Side-chain swaps in a minibinder against ComE operon protein 2

Target, ComE operon protein 2: MNRLNWKQYFIAQAHIVALRSTCTRLNVGAVIVKDNRLIATGYNGSVADGIHCTDEGCLEIDGHCVRTVHAEANALLQCAKFGVSTNNTVIYVTHFPCLHCTKQLIQAGVKKIYYSDDYRNNKIAEQLFMEANIPYEKIPLTDVEITVK

Starting binder: SEVDANGNVIEFSRIPLDDNKVLDFLRALAKAGAENPGSRETIRIELQSDGYLDLTFRFTPVPEDEPEEDYKDFAELYAELEAEAANQ

Modelled complex:
């Protein structure tokens, strides 16, 4: 029997996606799953044909990098670009979603959130998930280890 | 392949970090799993300075108390990925 836990299987893919992130502050990756099949991926990066943070540094306003699109948003937008429904999907993301991404995920019809690491977890985002009856679960990598040399 | 100090089989693979990295990872994982039936996998992934991912798959006996439905069947996955590649 050839076995990797389903949650470890998809969260590992989110972490592999994050390895392409061009943000110097935080590398985030996300995968969207429907019926146990990966349908979209996204990492935080500059808008198409834009300047990457790794090339010229982050463009910061009020302590936030404004150059990049978040991984969750890019994954949802990939679904839009390819005409794939986001309704009744699950997202696996490397870090807990920010408030803006939380609102987008709710409105897209995502039914469950898995994330591996806390990052500035917003209490309002948690409240919005609970009010929408959308469970979120922290699943750390246990069967997969990722390092950068 | 190698065998560690506890007798577990170790498989190695190397893939580029590019737009296909998730698919290439899944192919390496599915192949290694299909070649080592009856074992649980743990995975080490190292991003090297030359832009490649070094993959190490370690196969250990399946713990008796883990639910079967929580696990992916990699022999089925490998067959699916190979069939998809043949149709491209």
């Amino acid at each position: 029997m050839n076995r990797l836990n389903w949650k470890q299987y998809f969260i590992a893919q989110a972490h592999i996606v994050a390895l392409r992130s061009t943000c110097t502050r935080l590398n985030v990756g996300a995968v969207i799953v429907k019926d146990n099949r990966l349908i979209a991926t996204g990492y935080n990066g500059s808008v198409a044909d834009g300047i990457h943070c790794t090339d010229e540094g982050c463009l910061e306003i009020d302590g936030h990098c404004v150059r990049t699109v978040h991984a969750e948003a890019n994954a949802l937008l990939q679904c839009a670009k390819f005409g794939v429904s986001t309704n009744n999907t699950v997202i696996y993301v490397t870090h807990f979603p920010c408030l803006h991404c939380t609102k987008q995920l709710i409105q897209a019809g995502v039914k469950k959130i898995y994330y591996s690491d806390d990052y500035r977890n917003n209490k309002i985002a948690e409240q919005l998930f609970m009010e929408a009856n959308i469970p979120y679960e922290k699943i750390p990598l246990t069967d997969v280890e990722i390092t950068v040399k | 392949s190698e065998v560690d100090a506890n007798g577990n089989v170790i498989e190695f693979s190397r893939i580029p970090l590019d737009d296909n990295k998730v698919l290439d990872f899944l192919r390496a994982l599915a192949k290694a799993g299909a070649e080592n039936p009856g074992s649980r996998e743990t995975i080490r992934i190292e991003l090297q300075s030359d832009g490649y991912l070094d993959l190490t798959f370690r196969f250990t006996p399946v713990p008796e108390d883990e639910p079967e439905e929580d696990y992916k069947d990699f022999a089925e996955l490998y067959a699916e990925l190979e069939a998809e590649a043949a149709n491209q």

All structures and binding outcomes here were predicted by modeling, not measured.

1. Gly38Leu was predicted to bind worse than the starting design, which remained the reference. Gly38 sat in a binder loop, just grazing target Met1 and Asn2. The leucine variant could not be placed reliably on the target, so its contacts were unknown, though a bulky hydrophobic group may have been a poor match for this loop.

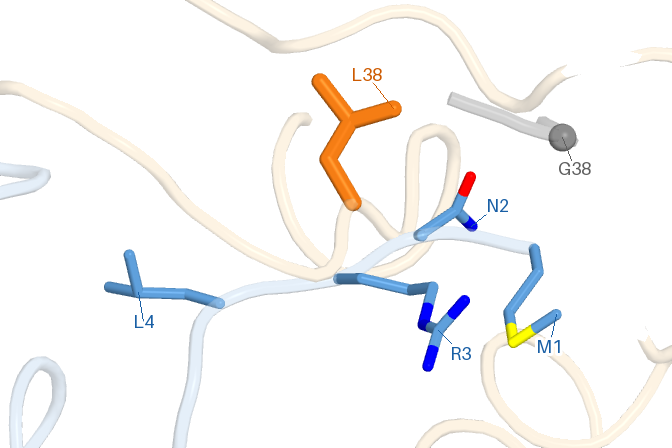
Gly38Leu overlaid on the reference pose, with the old side chain gray, the new one orange, and target Met1, Asn2, Arg3 and Leu4 blue. Throughout, dashed lines are the polar contacts of just the one model drawn; some don't hold up in repeat predictions, and the text doesn't count them.

2. Asp70Trp left predicted binding about the same and was not kept. The loop aspartate had made backbone hydrogen bonds to target Asn5 and Trp6, whereas tryptophan leaned against Trp6. That added packing may have offset the lost bonds, which included one between binder Lys72 and target Leu4.

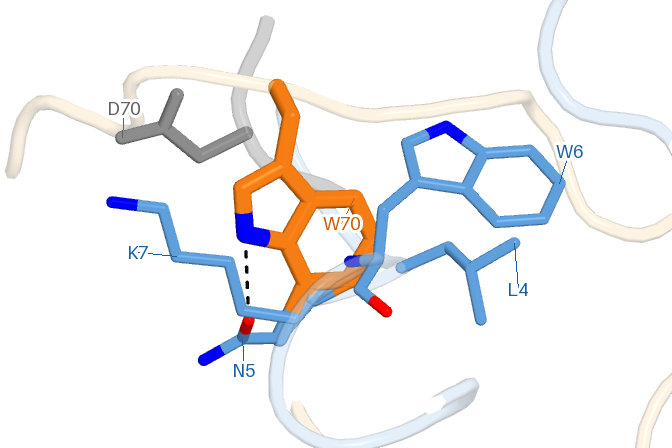
Asp70Trp beside target Leu4, Asn5, Trp6 and Lys7.

3. Ile43Leu was computed to be unfavorable and was dropped. In the binder's third strand, Ile43 had paired its backbone with target Asp143 and Glu145 and rested against Val144. Leucine gave no trustworthy pose. Since both side chains are hydrophobic, isoleucine's beta-branched shape, which favors strands, probably mattered.

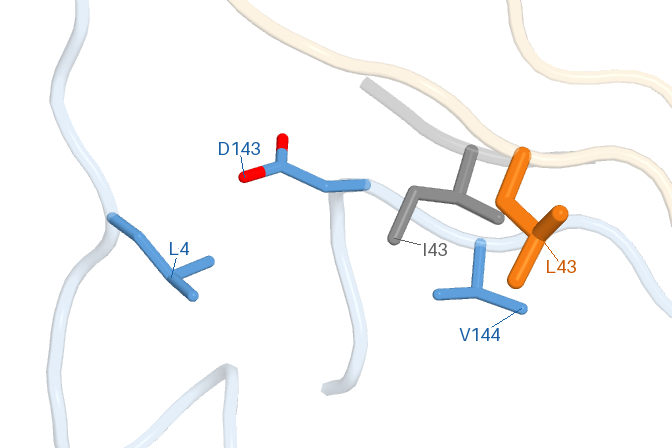
Ile43Leu with target Leu4, Asp143 and Val144.

4. Leu26Gln was predicted to bind far better and became the reference. Leucine, in the binder's first helix, had lain against target Tyr9 and Gln13. Glutamine preserved both contacts and added a hydrogen bond to Gln13, which binder Phe25 now also touched. Giving the target's amide a polar partner apparently outweighed the contacts lost elsewhere, such as binder Leu53 with target Leu19.

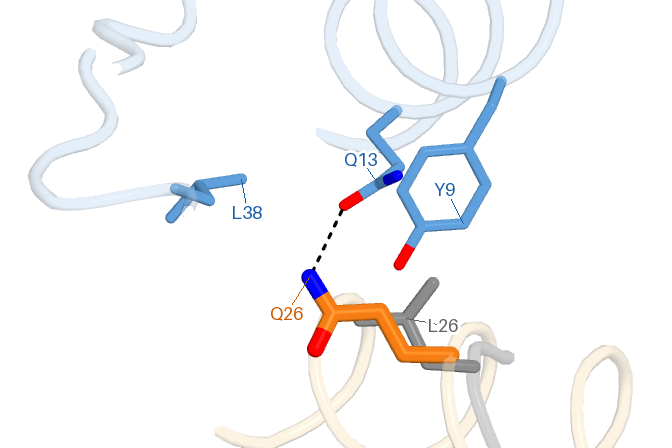
Leu26Gln among target Tyr9, Gln13 and Leu38.

5. Pro67Asp made no appreciable difference to computed binding, so the reference stood. Either residue in this binder loop only brushed target Arg3, and the new carboxylate formed no salt bridge with it.

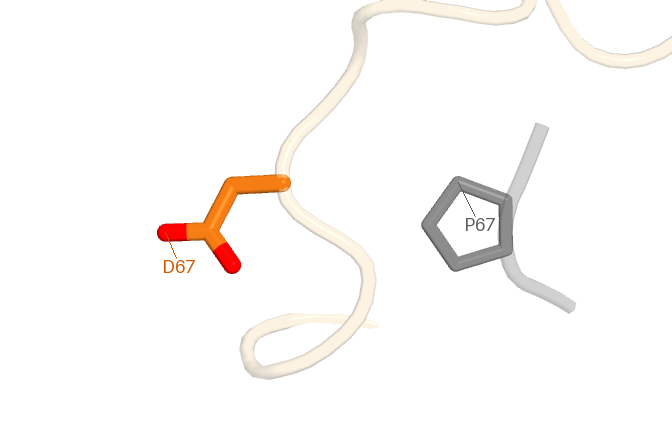
Pro67Asp, with the old binder overlaid on the new pose and no target residue near enough to draw.

6. Phe25Ile was expected to hurt badly and was rejected. From the first helix, phenylalanine had spanned target Gln13 and Ile16, while isoleucine reached only Ile16. Binder Lys21 also lost touch with target Ile16 and Arg20. New contacts from binder Val22 and Gln26 did not compensate, suggesting that the broad ring covered the target helix better than a short, branched side chain.

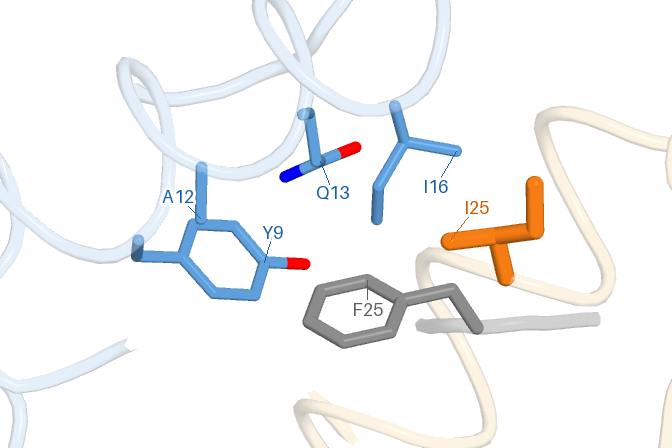
Phe25Ile facing target Tyr9, Ala12, Gln13 and Ile16.

7. Arg44His was computed to be roughly neutral and was not adopted. On the third strand, arginine had scarcely met target Glu145. Histidine settled against it and hydrogen-bonded to target Thr147, but the salt bridge from binder Glu46 to target Lys149 disappeared. The extra local contacts brought no net benefit.

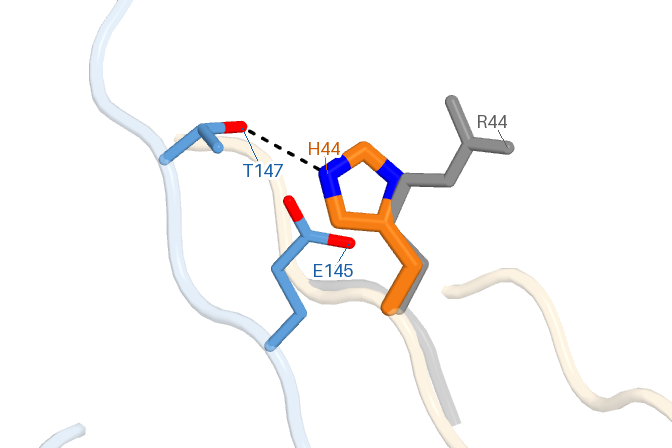
Arg44His next to target Glu145 and Thr147.

8. Asp18Val was predicted to bind worse, leaving the reference unchanged. The loop aspartate had a backbone hydrogen bond to target Arg20, which valine only skimmed. Aspartate may have helped both by shaping the loop and by placing negative charge near the arginine.

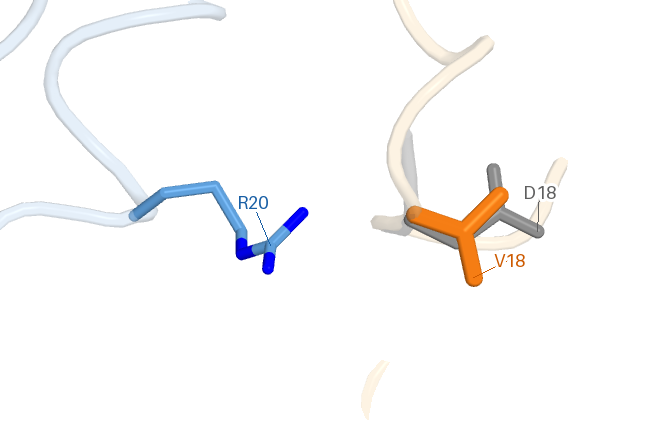
Asp18Val near target Arg20.

9. Asp19Pro + Leu77Phe was computed to be strongly unfavorable, and neither swap was kept. Proline replaced the binder loop's salt bridge to target Arg20 with packing against Arg20 and Tyr43. In the second helix, phenylalanine retained leucine's contact with target Tyr9 and also reached Trp6 and Arg37. Losing the charge pair was a plausible cost, but neither swap was tested alone.

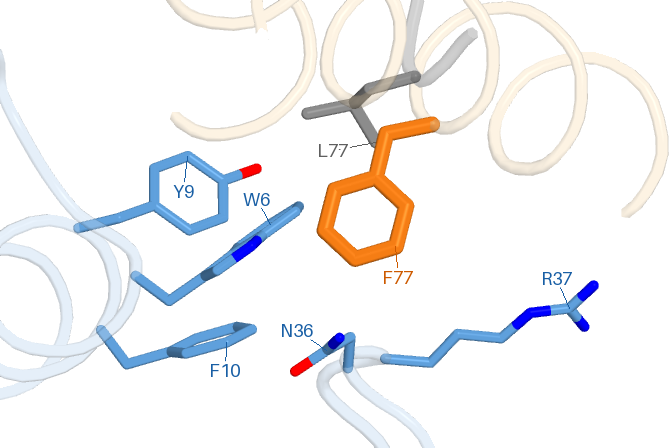
Leu77Phe amid target Trp6, Tyr9, Phe10, Asn36 and Arg37.

10. Asp19Glu + Ile45Lys was predicted to bind much worse and was discarded. Asp19 had formed the salt bridge to target Arg20, while Ile45, on the third strand, had nestled against target Ile16 and Ile146 and paired with the backbone of Glu145 and Thr147. No dependable pose emerged for the variant. A charge in that hydrophobic patch seemed likelier to harm than a longer acid, although the effects could not be separated.

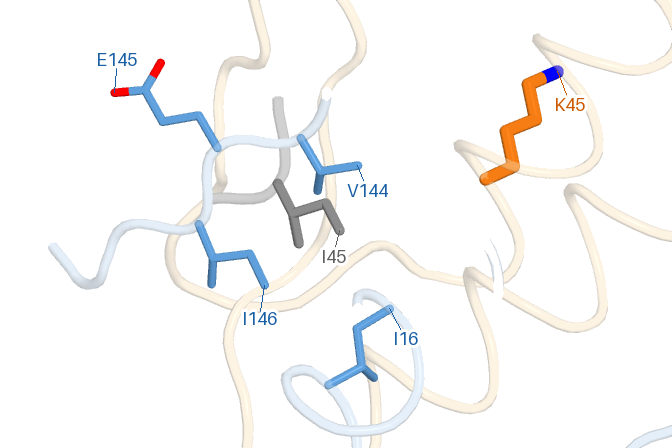
Ile45Lys overlaid on the reference pose, with target Ile16, Val144, Glu145 and Ile146.

11. Lys72Val was expected to help greatly, and it joined Gln26 in the new reference. The loop lysine had touched the target in the starting design but held no stable contact in the round 4 reference. Valine made a backbone hydrogen bond with target Leu4 and tucked against Trp6 and Tyr9. A compact nonpolar group probably suited these rings better than a flexible, charged one, and may have steadied the loop.

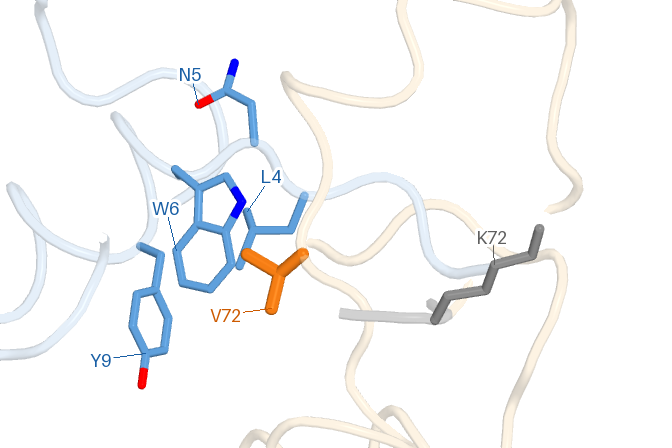
Lys72Val with target Leu4, Asn5, Trp6 and Tyr9, the old binder overlaid on the new pose.

12. Ile43Glu was computed to be highly unfavorable and was set aside. Glutamate kept the backbone bonds to target Asp143 and Glu145 and the contact with Val144, although binder Gly33 and Asn36 lost their hydrogen bonds to target Asn2. A carboxylate between hydrophobic and acidic neighbors was probably costly. Together with round 3, this suggested that the site needed both isoleucine's shape and its nonpolar character.

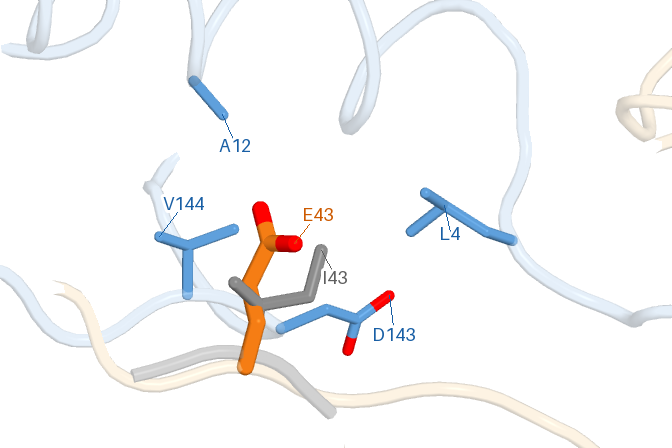
Ile43Glu among target Leu4, Ala12, Asp143 and Val144.

13. Asp18Gln + Asp70Phe was expected to hurt, so the reference held. Of these two loop residues, Gln18 lost the backbone hydrogen bond to target Arg20, while Phe70 preserved the one with target Trp6. Rounds 2 and 8 made position 18 the likelier cause, without proving it.

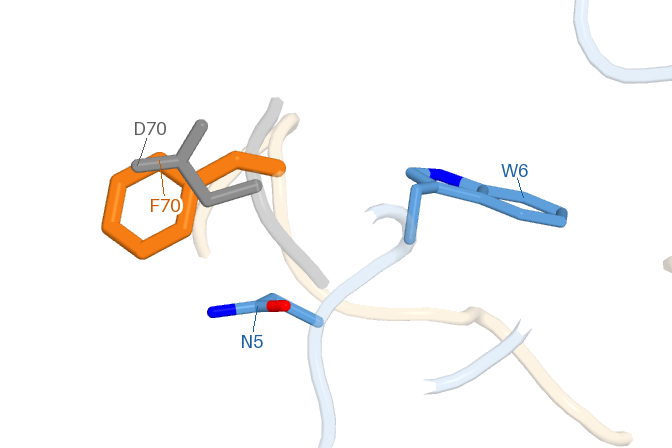
Asp70Phe beside target Asn5 and Trp6.

14. Glu35Ala + Arg44Lys was predicted to bind about as well as the reference and was not carried forward. Position 35, in the first helix, had no lasting target contact with either residue. On the strand, lysine only grazed target Glu145, as arginine had. Both sites appeared peripheral.

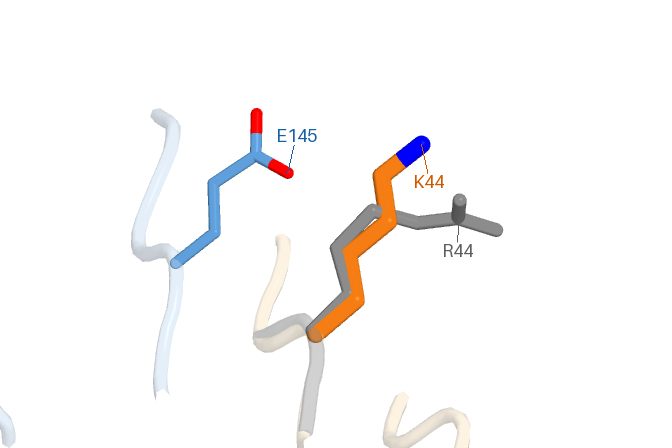
Arg44Lys near target Glu145.

15. Leu53Ile + Leu77Tyr was computed to be unfavorable and was dropped. In the fourth strand, isoleucine made firmer contact with target Leu19 than leucine had. Tyr77 stayed against target Tyr9 and added a hydrogen bond to it, while binder Gln26 lost its contact with that ring. With other gains and losses nearby, the contacts did not clearly explain the result or single out either swap.

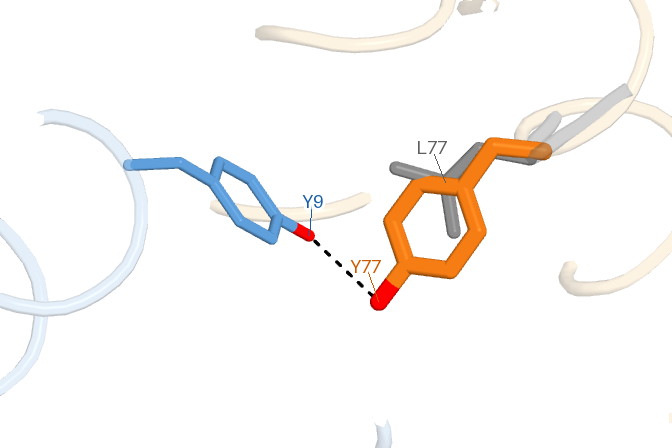
Leu77Tyr alongside target Tyr9.

16. Gly38Asp was expected neither to help nor to hurt, and glycine stayed. By now Gly38 shared a backbone hydrogen bond with target Met1, and aspartate also bonded to that backbone. The loop therefore did not strictly need glycine, which suggested that leucine's trouble in round 1 lay in its bulk or greasiness.

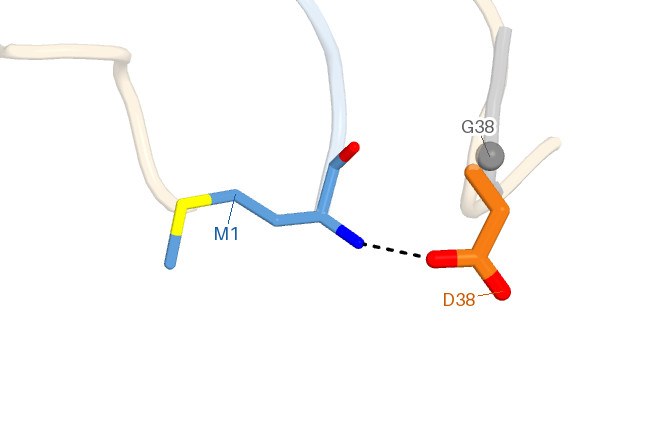
Gly38Asp next to target Met1.

17. Lys21Ala + Leu23Arg was predicted to bind better, and both first-helix swaps entered the reference. Lys21 had lain against target Ile16, Val17 and Arg20, bringing two positive charges close together. Alanine made only glancing contact with Ile16, and position 23 had no consistent target contact before or after. Relief of charge repulsion was a reasonable explanation, but an indirect contribution from binder Arg23 could not be excluded.

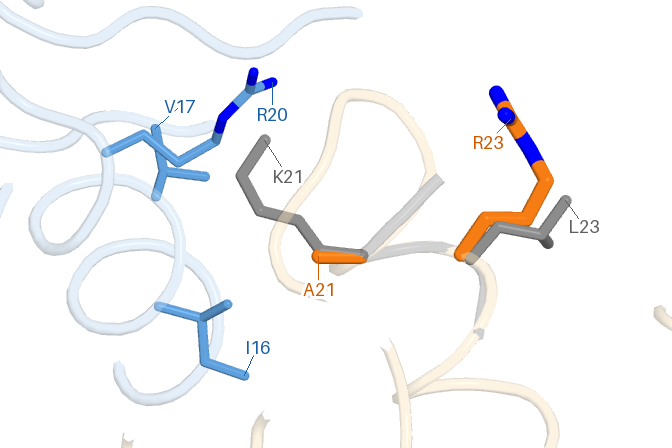
Lys21Ala + Leu23Arg with target Ile16, Val17 and Arg20.

18. Tyr71Gln left computed binding essentially unchanged and was not kept. The loop tyrosine had contacted target Asn2, Arg3 and Asn5 and hydrogen-bonded to Asn2, whereas glutamine touched only Arg3. Those additional contacts with the target's N-terminal loop apparently contributed little.

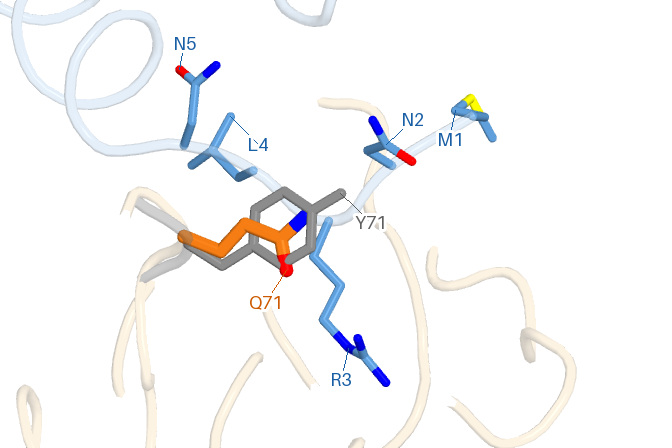
Tyr71Gln beside target Met1, Asn2, Arg3, Leu4 and Asn5.

The best design overall came from round 17. It carried Lys21Ala + Leu23Arg + Leu26Gln + Lys72Val and was predicted to bind far better than the start, with a confidently modeled interface.

Final binder: SEVDANGNVIEFSRIPLDDNAVRDFQRALAKAGAENPGSRETIRIELQSDGYLDLTFRFTPVPEDEPEEDYVDFAELYAELEAEAANQ

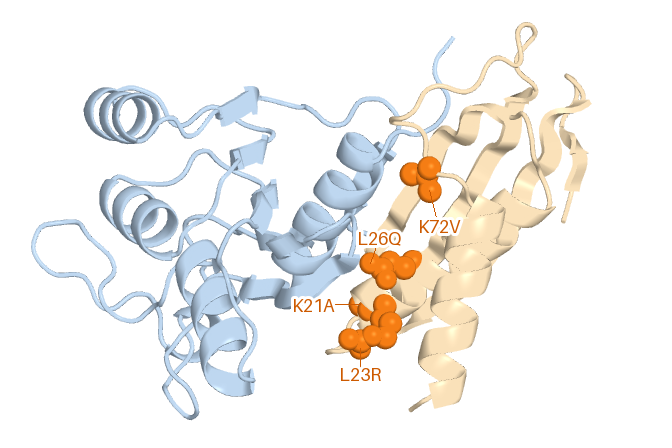
The final complex, with the target pale blue, the binder pale orange, and side chains that differ from the start as orange spheres.

Against the target's helical face, the predictions favored a hydrogen-bonding glutamine at binder position 26 for target Gln13, an aromatic ring at 25 across target Gln13 and Ile16, and a compact hydrophobe at 72 against target Trp6 and Tyr9. They also favored a binder strand paired with the target's 143 to 149 segment through Ile43, Ile45 and Leu47, although Leu47 was never varied. Near target Arg20, the preferred arrangement was aspartate at binder positions 18 and 19 and a small neutral residue at 21, with the evidence for 19 and 21 coming only from paired swaps.

The predictions argued against leucine or glutamate at binder position 43, isoleucine at 25, leucine at 38 and replacing Asp18. Lysine at 45 and aromatics at 77 also looked risky, though each appeared only in an unfavorable pair. Added contacts alone did not ensure better predicted binding, and the largest gains came where a side chain's polarity and shape seemed to match its target neighbors.